Editing an antibody against the RNA polymerase subunit Rpo11

The starting design is an antibody Fv modelled across a helix and the neighbouring strands of Rpo11, a DNA-directed RNA polymerase subunit from a Candidatus Aenigmatarchaeota archaeon. All structures and effects on binding described here come from computation, not experiment.

Target sequence: MELKKLEDTGKRLIAEFGEETIAFANMVKDKLWEDPSVKEAATIMEHPYLSKPKILVDVSRGSPQAALEKAAEKLSDEAKEFADKFKDALKK

Starting heavy (VH) and light (VL) chains: VH: EVQLVESGGGLVQPGGSLRLSCAASGFTDTPGSMHWVRQAPGKGLEWVAYINLRGGYTSYADSVKGRFTISADTSKNTAYLQMNSLRAEDTAVYYCARVDYVYAITLAYWGQGTLVTVSS VL: DIQMTQSPSSLSASVGDRVTITCRASQSIYFLLAWYQQKPGKAPKLLIYSASNLYSGVPSRFSGSRSGTDFTLTISSLQPEDFATYYCQQGYFGDTPGTFGQGTKVEIK

Co-folded model of the target and the binder:
Amino acid sequence: MELKKLEDTGKRLIAEFGEETIAFANMVKDKLWEDPSVKEAATIMEHPYLSKPKILVDVSRGSPQAALEKAAEKLSDEAKEFADKFKDALKK
Amino acid sequence: EVQLVESGGGLVQPGGSLRLSCAASGFTDTPGSMHWVRQAPGKGLEWVAYINLRGGYTSYADSVKGRFTISADTSKNTAYLQMNSLRAEDTAVYYCARVDYVYAITLAYWGQGTLVTVSS
Amino acid sequence: DIQMTQSPSSLSASVGDRVTITCRASQSIYFLLAWYQQKPGKAPKLLIYSASNLYSGVPSRFSGSRSGTDFTLTISSLQPEDFATYYCQQGYFGDTPGTFGQGTKVEIK
Repeated sequence: MELKKLEDTGKRLIAEFGEETIAFANMVKDKLWEDPSVKEAATIMEHPYLSKPKILVDVSRGSPQAALEKAAEKLSDEAKEFADKFKDALKK
Repeated sequence: EVQLVESGGGLVQPGGSLRLSCAASGFTDTPGSMHWVRQAPGKGLEWVAYINLRGGYTSYADSVKGRFTISADTSKNTAYLQMNSLRAEDTAVYYCARVDYVYAITLAYWGQGTLVTVSS
Repeated sequence: DIQMTQSPSSLSASVGDRVTITCRASQSIYFLLAWYQQKPGKAPKLLIYSASNLYSGVPSRFSGSRSGTDFTLTISSLQPEDFATYYCQQGYFGDTPGTFGQGTKVEIK
């Protein structure tokens, strides 16, 4: 996953995903909203076919980077849990 | 069937106070921000204030800082604008509006507006 | 603070005309610009988000474009229901309040 910073004020980050889809960006956004430090989170797409998806993160405390790291970690944990459950279901 | 309904507008003397309400219904997504935008008669739109409905963070236009307070009661799906020390230039239709984060940070949902008239 | 300079302030046009309205931001706002339509006595309606994307239910005769800090709303073939006032708004929220352009009134010629 590649992220390009478009703005970083210490409290607001706007970043662009390199190869990921809007669906992935939305998954990250939804995890950010679970974080009580997050004031706003949004996914942004200038053009549905010609632009890359972007994510906006505003925080009330800490940093947007820390909030993104926690969101990514939570997504990774959920993906691992799904994989383990899927393996178990297929053995039967 | 998302709906925003403003109320609380009316006639008030300079220096007086009013409290506007914005009741929201039909939203099924995670709470976002709520905005107040006003329009003086014959004039353009002016952003006034917003609140993050989750954490309660607020921001105000310079023209209203120190006089207006935005708040919310999430149990009632209602945002409020407390307007104190009103001036003639505060005369406007006040709209509440809500961001649709599926479509970036834009005001996708608007109420019908409530008129505030500040006159001697 | 970010200034949004909208032009023209008004224009007269006939049904079927191509209409172009512009907004210029005083600094970079990336693509975080929205266009709204407002008819007398009514609330604004969102037309375009993120500079160029049509909001749900908006007719395809409306389009938006961006070149740097210059943003354009185009109506390819004006219809009777399009006579209204149009506003741009920068969506660069947070500690910086969202700013509207002054509006463009589109009138019947």

Numbering is sequential along each chain. Antibody residues are marked heavy or light, and all others belong to the target. Heavy Thr30, Arg54 and Tyr101 gather around the target's helical Trp33. Heavy Asn52, heavy Tyr57 and light Asp95 meet Lys39, while heavy Ala104, heavy Ile105, light Phe31 and light Leu32 cover the strand carrying Ala42 and Ile44. Light Tyr30 lies against Leu6, Glu7 and Ile14.

1. What does light Tyr30Leu do in CDR-L1? It scores above the starting design and becomes the current lead. Tyrosine hydrogen-bonds to the Leu6 backbone and rests on Leu6, Glu7 and Ile14, whereas leucine only grazes Ile14. Leucine suits a hydrophobic neighbour, but these reduced contacts do not explain the gain.

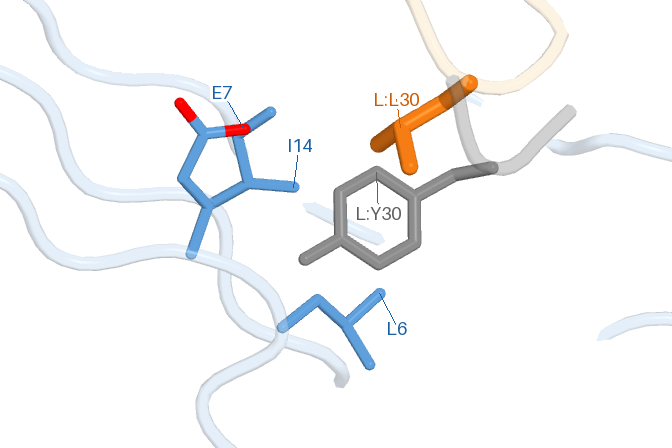
Light Tyr30Leu beside target Leu6, Glu7 and Ile14, with the old side chain gray, the new one orange and the target blue. The close-ups each come from a single predicted structure, whose polar contacts are dashed; the description keeps to bonds found in a majority of the models.

2. How does heavy Asn52Gln fare in CDR-H2? The predicted effect is strongly negative. In the current lead, the asparagine lies against Trp33 and hydrogen-bonds to the Val38 backbone. Glutamine keeps the amide but extends it by one carbon, which may not fit this arrangement. The variant cannot be placed reliably on the target.

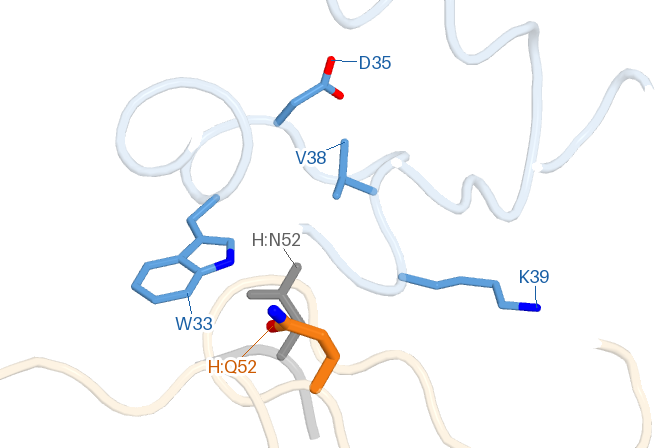
Heavy Asn52Gln with target Trp33, Asp35, Val38 and Lys39.

3. What comes of heavy Gly32Ile + heavy Asn52His + heavy Gly55Tyr + light Phe93Leu? The set scores far below the current lead. Before the edits, heavy Gly32 skims Trp33, heavy Asn52 packs against it, heavy Gly55 shares a backbone hydrogen bond with it, and light Phe93 brushes Arg12 and Asp58. Added bulk around Trp33 could crowd the site, but no dependable complex emerges and no single edit can be blamed.

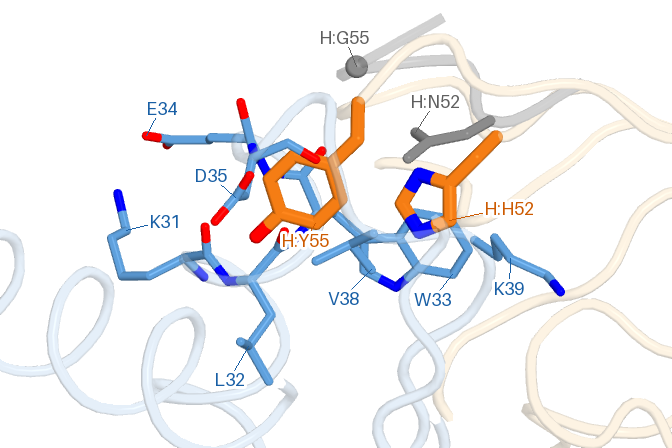
Heavy Gly55Tyr and Asn52His, laid onto the earlier pose, near target Trp33, Glu34, Val38 and Lys39.

4. And heavy Asp29Ser + Gly32Ser + Ala104Gly + Ile105Pro? Together they are expected to reduce affinity sharply. Heavy Asp29 has no lasting contact, and heavy Gly32 and Ala104 only skim the target, but heavy Ile105 rests on Glu40 and Ala42. Proline there removes a branched side chain and constrains the backbone, which might distort CDR-H3. The variant's position is uncertain, as is each edit's share of the loss.

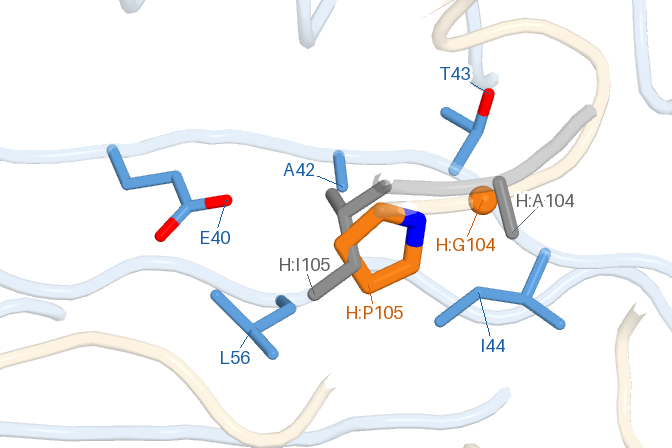
Heavy Ile105Pro and Ala104Gly by target Glu40, Ala42, Thr43 and Ile44.

5. What happens with heavy Arg54Leu + heavy Ala104Phe + light Ser50Gly + light Gly94Ser? This round lands far below the current lead. Heavy Arg54 had packed against Trp33 and Glu34, while the other positions made only glancing contacts. Leucine gives up a positive charge beside an acidic residue, and phenylalanine may be too large next to Thr43 and Ile44. With no trustworthy pose, both remain conjectures.

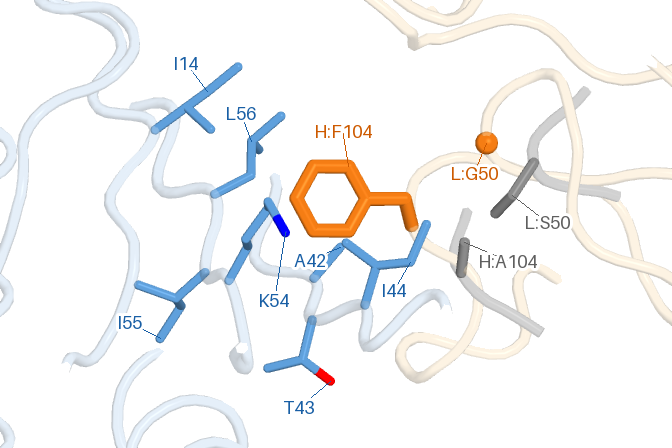
Heavy Ala104Phe and light Ser50Gly near target Ala42, Thr43, Ile44 and Lys54.

6. What is the effect of heavy Tyr57His + heavy Ile105Trp + light Phe31Trp + light Gly94Tyr? It is predicted to be strongly negative. In the current lead, heavy Tyr57 covers Lys39 and Ser60, heavy Ile105 covers Glu40 and Ala42, and light Phe31 lies across Ile44, Met45, Glu46 and Lys54. Light Gly94 just reaches the target. Larger rings may overfill these sites, though the model finds no convincing placement to show it.

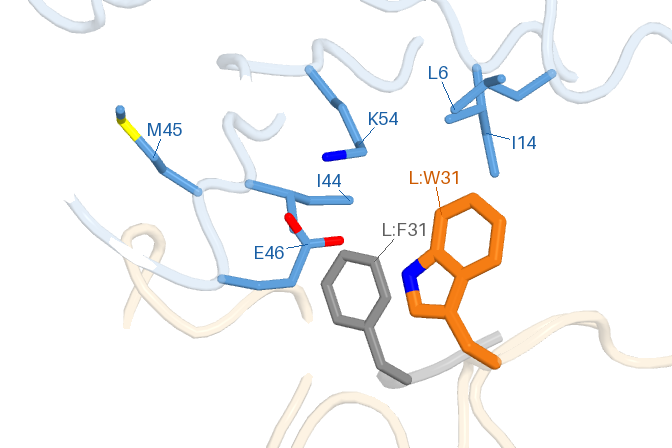
Light Phe31Trp among target Ile44, Met45, Glu46 and Lys54.

7. How does light Phe31Ile perform alone? It scores below the current lead. The phenylalanine ring spreads over Ile44, Met45, Glu46 and Lys54, whereas the isoleucine variant has no well-defined pose. Both residues are hydrophobic, so the ring's breadth and flatness probably matter here.

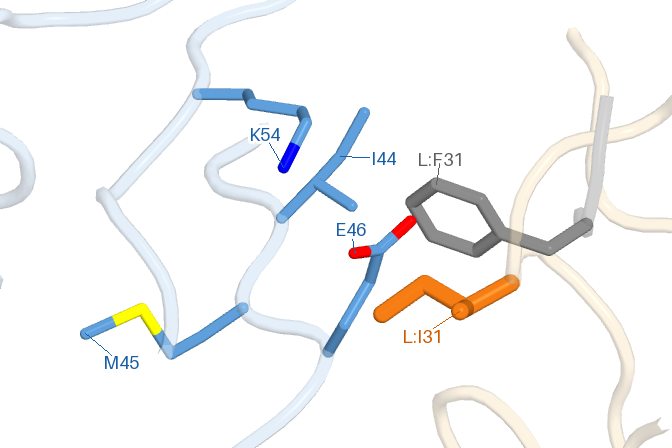
Light Phe31Ile against target Ile44, Met45, Glu46 and Lys54.

8. What follows from heavy Tyr57Phe in CDR-H2? The predicted effect is about neutral, and the edit is not kept. Either ring rests on Lys39 and Ser60, so the hydroxyl appears dispensable in this setting. Elsewhere, heavy Pro31 reaches Trp33 and heavy Arg54 bonds to the Glu34 backbone, while heavy Tyr101 leaves Lys29.

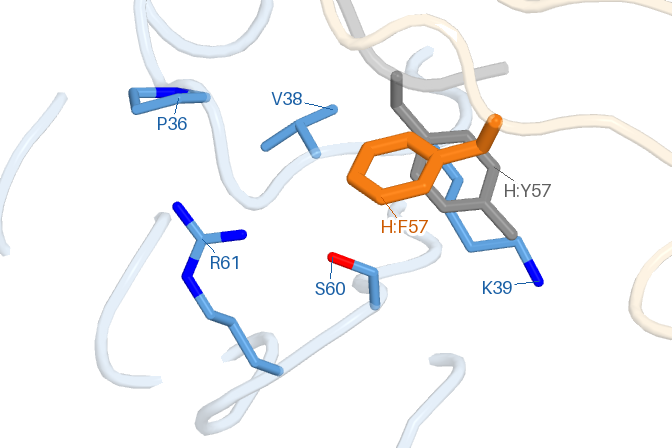
Heavy Tyr57Phe next to target Lys39 and Ser60.

9. What about heavy Asn52Gln + heavy Tyr103Asp + heavy Ala104Gly + light Thr96Pro? The combination is expected to enhance affinity, and all its edits pass into the current lead. Heavy position 52 trades its Trp33 and Val38 contacts for hydrogen bonds to Glu40 and the Lys39 backbone. Heavy Asp103 forms a main-chain hydrogen bond with Thr43, where tyrosine had no stable contact. At heavy 104, the faint contacts move from Thr43 and Ile44 to Lys29, Trp33, Glu40 and Ala41. Light 96 has no steady contact either way.

This suggests that CDR-H3 has rearranged. Heavy Asn52Gln was strongly unfavourable alone, so its fit seems to depend on its companions, and no one edit earns the credit.

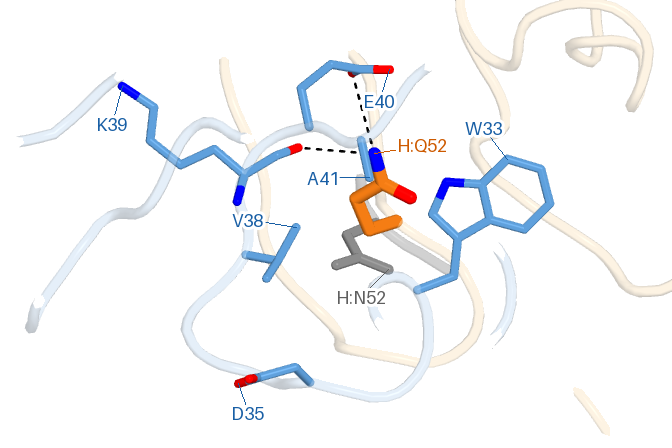
Heavy Asn52Gln with target Trp33, Val38, Lys39 and Glu40.

10. How does heavy Tyr57Phe behave in this background? It scores far below the current lead. Tyrosine still sits on Lys39 and Ser60, but the phenylalanine variant no longer docks reliably. No hydroxyl bond to the target accounts for the difference from round 8, so the contacts leave it unexplained.

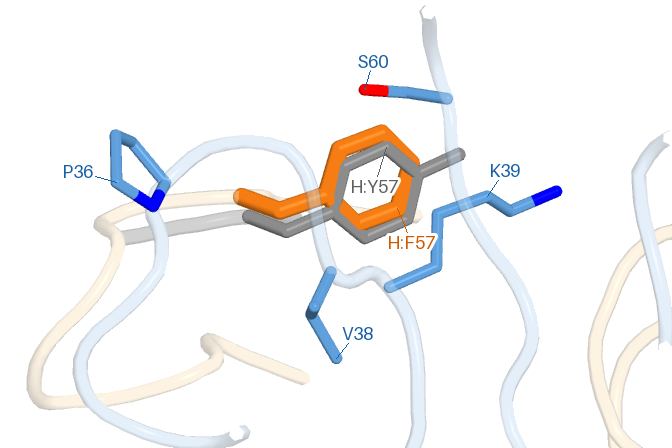
Heavy Tyr57Phe near target Pro36, Val38, Lys39 and Ser60.

11. What does light Leu32Arg bring to CDR-L1? The predicted effect is negative. Arginine keeps leucine's contact with Ile44 and also reaches Leu56. Light Tyr92 gains a hydrogen bond to Arg12, while light Leu30 loses its packing on Ile14. Placing a charge against hydrophobic side chains plausibly costs more than the extra reach returns.

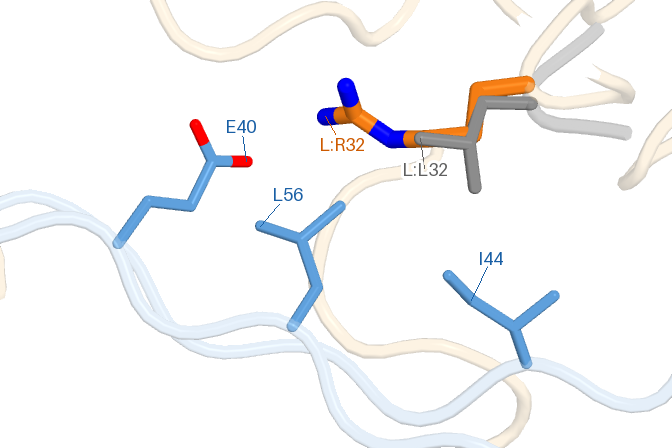
Light Leu32Arg by target Glu40, Ile44 and Leu56.

12. What results from light Leu30Tyr, the reverse of round 1? It scores far above the current lead and takes its place. Leucine packs only against Ile14, whereas tyrosine covers Glu7 and Ile14 and hydrogen-bonds to Glu7 and the Leu6 backbone. Heavy Thr30 also comes to rest on Asp30, and heavy Val102 gains a backbone hydrogen bond with Thr43. Since leucine was preferred earlier, the round 9 edits may have set the antibody where tyrosine fits better, with the Glu7 bond as one new feature.

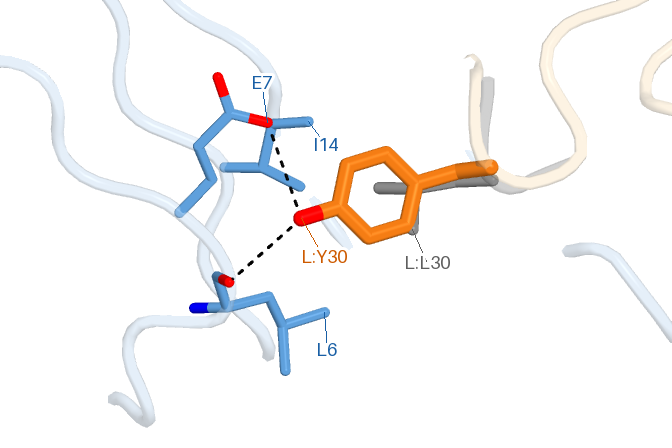
Light Leu30Tyr beside target Leu6, Glu7 and Ile14.

13. How does heavy Asp103Leu affect the design? It is expected to reduce affinity. The main-chain bond to Thr43 disappears, and leucine finds no lasting partner. Heavy Tyr101 picks up Glu40 and Ala42, but heavy Thr30 and Arg54 lose their hydrogen bond and salt bridge to Asp30. Because the lost Thr43 bond involved only backbone atoms, aspartate may act by shaping the loop.

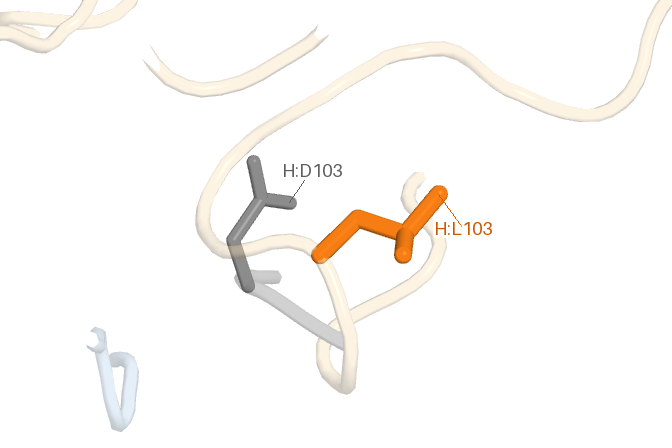
Heavy Asp103Leu, with the old binder laid onto the new pose and no target residue close enough to draw.

14. Where do heavy Gly32Asn + heavy Arg54Lys + heavy Val102Phe + light Tyr30Asp leave the design? They put it far below the current lead. Heavy Asn32 packs more closely on Trp33, and heavy Phe102 retains the backbone bond with Thr43. Heavy Lys54 still lies on Trp33 and Glu34 but lacks arginine's salt bridges to Asp30 and Glu34. Light Asp30 abandons Leu6, Glu7 and Ile14 for a salt bridge to Lys54, close to the like-charged Glu46. The changes at heavy 54 and light 30 look costly, but this round cannot separate them.

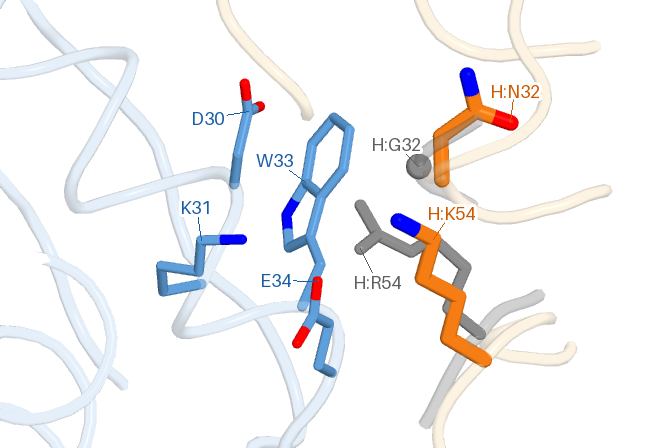
Heavy Arg54Lys and Gly32Asn near target Asp30, Lys31, Trp33 and Glu34.

15. What does light Tyr30Phe change? Its predicted effect is strongly negative. The ring still covers Glu7 and Ile14, but the hydrogen bonds to Glu7 and the Leu6 backbone are gone. Farther off, heavy Thr30 loses its bond to Asp30, against which heavy Arg54 now packs. With only the hydroxyl removed, this is good evidence that the current lead relies on it.

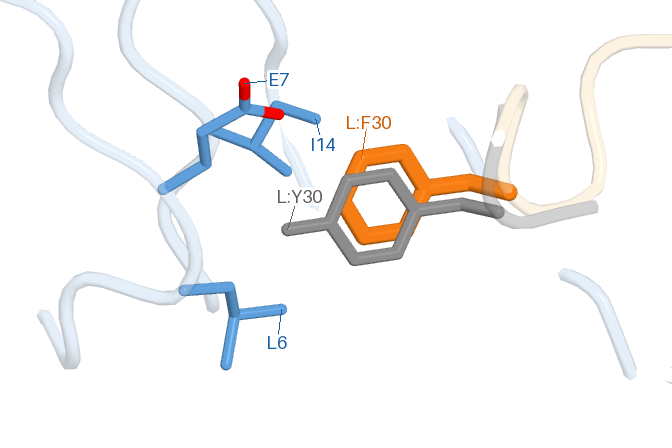
Light Tyr30Phe beside target Leu6, Glu7 and Ile14.

16. How does heavy Asp103Asn compare? It falls far below the current lead. Asparagine bonds to the Met45 backbone in place of the main-chain pairing with Thr43. As with leucine, heavy Tyr101 gains a bond to Glu40 while heavy Thr30 and Arg54 lose their links to Asp30. Asparagine is nearly the same shape as aspartate, so the negative charge may help hold the loop in position.

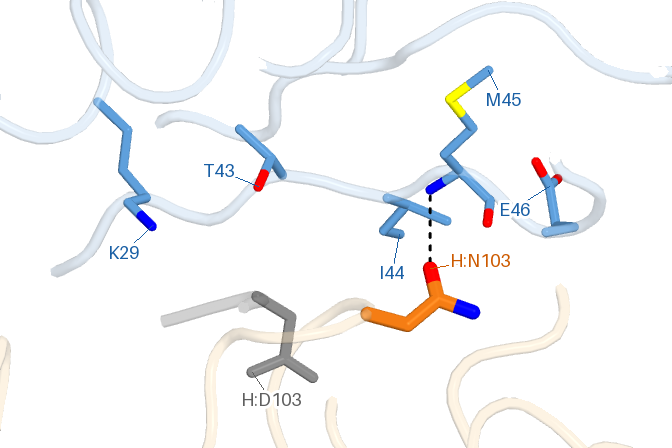
Heavy Asp103Asn near target Thr43, Ile44, Met45 and Glu46.

17. What does light Ser52Arg do in CDR-L2? It scores about level with the current lead and is not carried forward. Serine only brushes Glu46, and arginine makes no persistent contact despite its complementary charge. The bonds from heavy Gln52 to Glu40 and from heavy Val102 to Thr43 drop out with little predicted consequence.

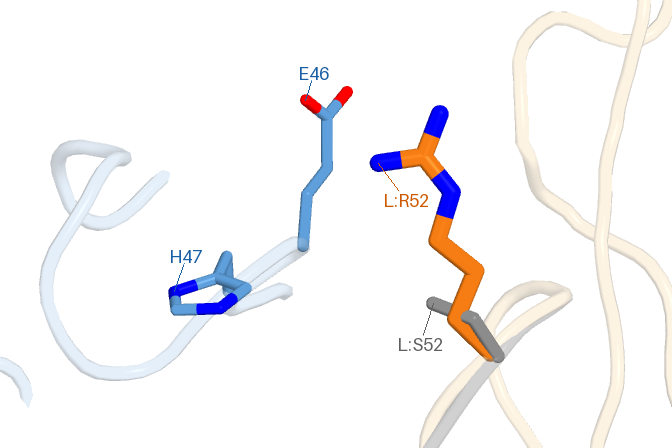
Light Ser52Arg near target Glu46 and His47.

The best design overall is the lead from round 12, which scores far above the start and has a confidently modelled interface. It carries heavy Asn52Gln + heavy Tyr103Asp + heavy Ala104Gly + light Thr96Pro, with light Tyr30 restored.

Final sequences: VH: EVQLVESGGGLVQPGGSLRLSCAASGFTDTPGSMHWVRQAPGKGLEWVAYIQLRGGYTSYADSVKGRFTISADTSKNTAYLQMNSLRAEDTAVYYCARVDYVDGITLAYWGQGTLVTVSS VL: DIQMTQSPSSLSASVGDRVTITCRASQSIYFLLAWYQQKPGKAPKLLIYSASNLYSGVPSRFSGSRSGTDFTLTISSLQPEDFATYYCQQGYFGDPPGTFGQGTKVEIK

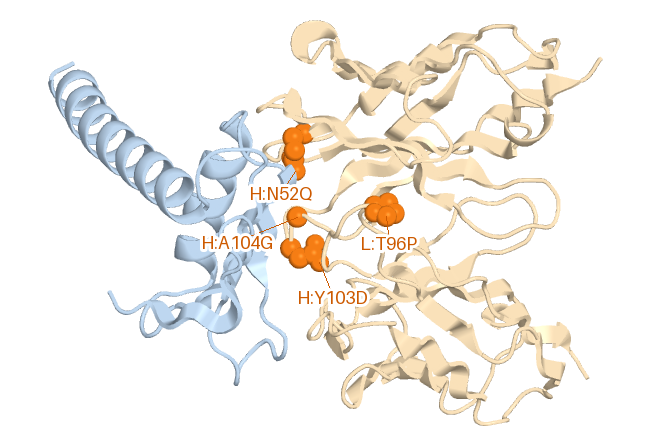
The final complex, with the target pale blue, the binder pale orange and side chains that differ from the start shown as orange spheres.

What does this target want from a binder? At the helix, the predictions favor a design with heavy Arg54 pairing with Asp30 and Glu34, heavy Thr30 bonding to Asp30, and aromatic heavy Tyr101 against Asn26, Lys29 and Trp33. Along the strand from Lys39 to Ile44, they favor backbone bonding from heavy Val102 and acidic Asp103, hydrophobic cover from heavy Ile105 and light Leu32, and heavy Tyr57 over Lys39. Heavy Gln52 suits Lys39 and Glu40, but is supported only alongside the other round 9 edits. In that setting, light 30 needs a ring with a hydroxyl to meet Leu6, Glu7 and Ile14, while light 31 is best left as phenylalanine near Glu46.

The predictions disfavor a positive charge against Ile44, neutral replacements for heavy Asp103, and removing the hydroxyl from light Tyr30 or heavy Tyr57 in the final arrangement. Extra bulk near Trp33 or the strand is also suspect, though it was tested mainly in groups of edits. Several edits change their predicted effect with the background, so each is worth rechecking when other positions change.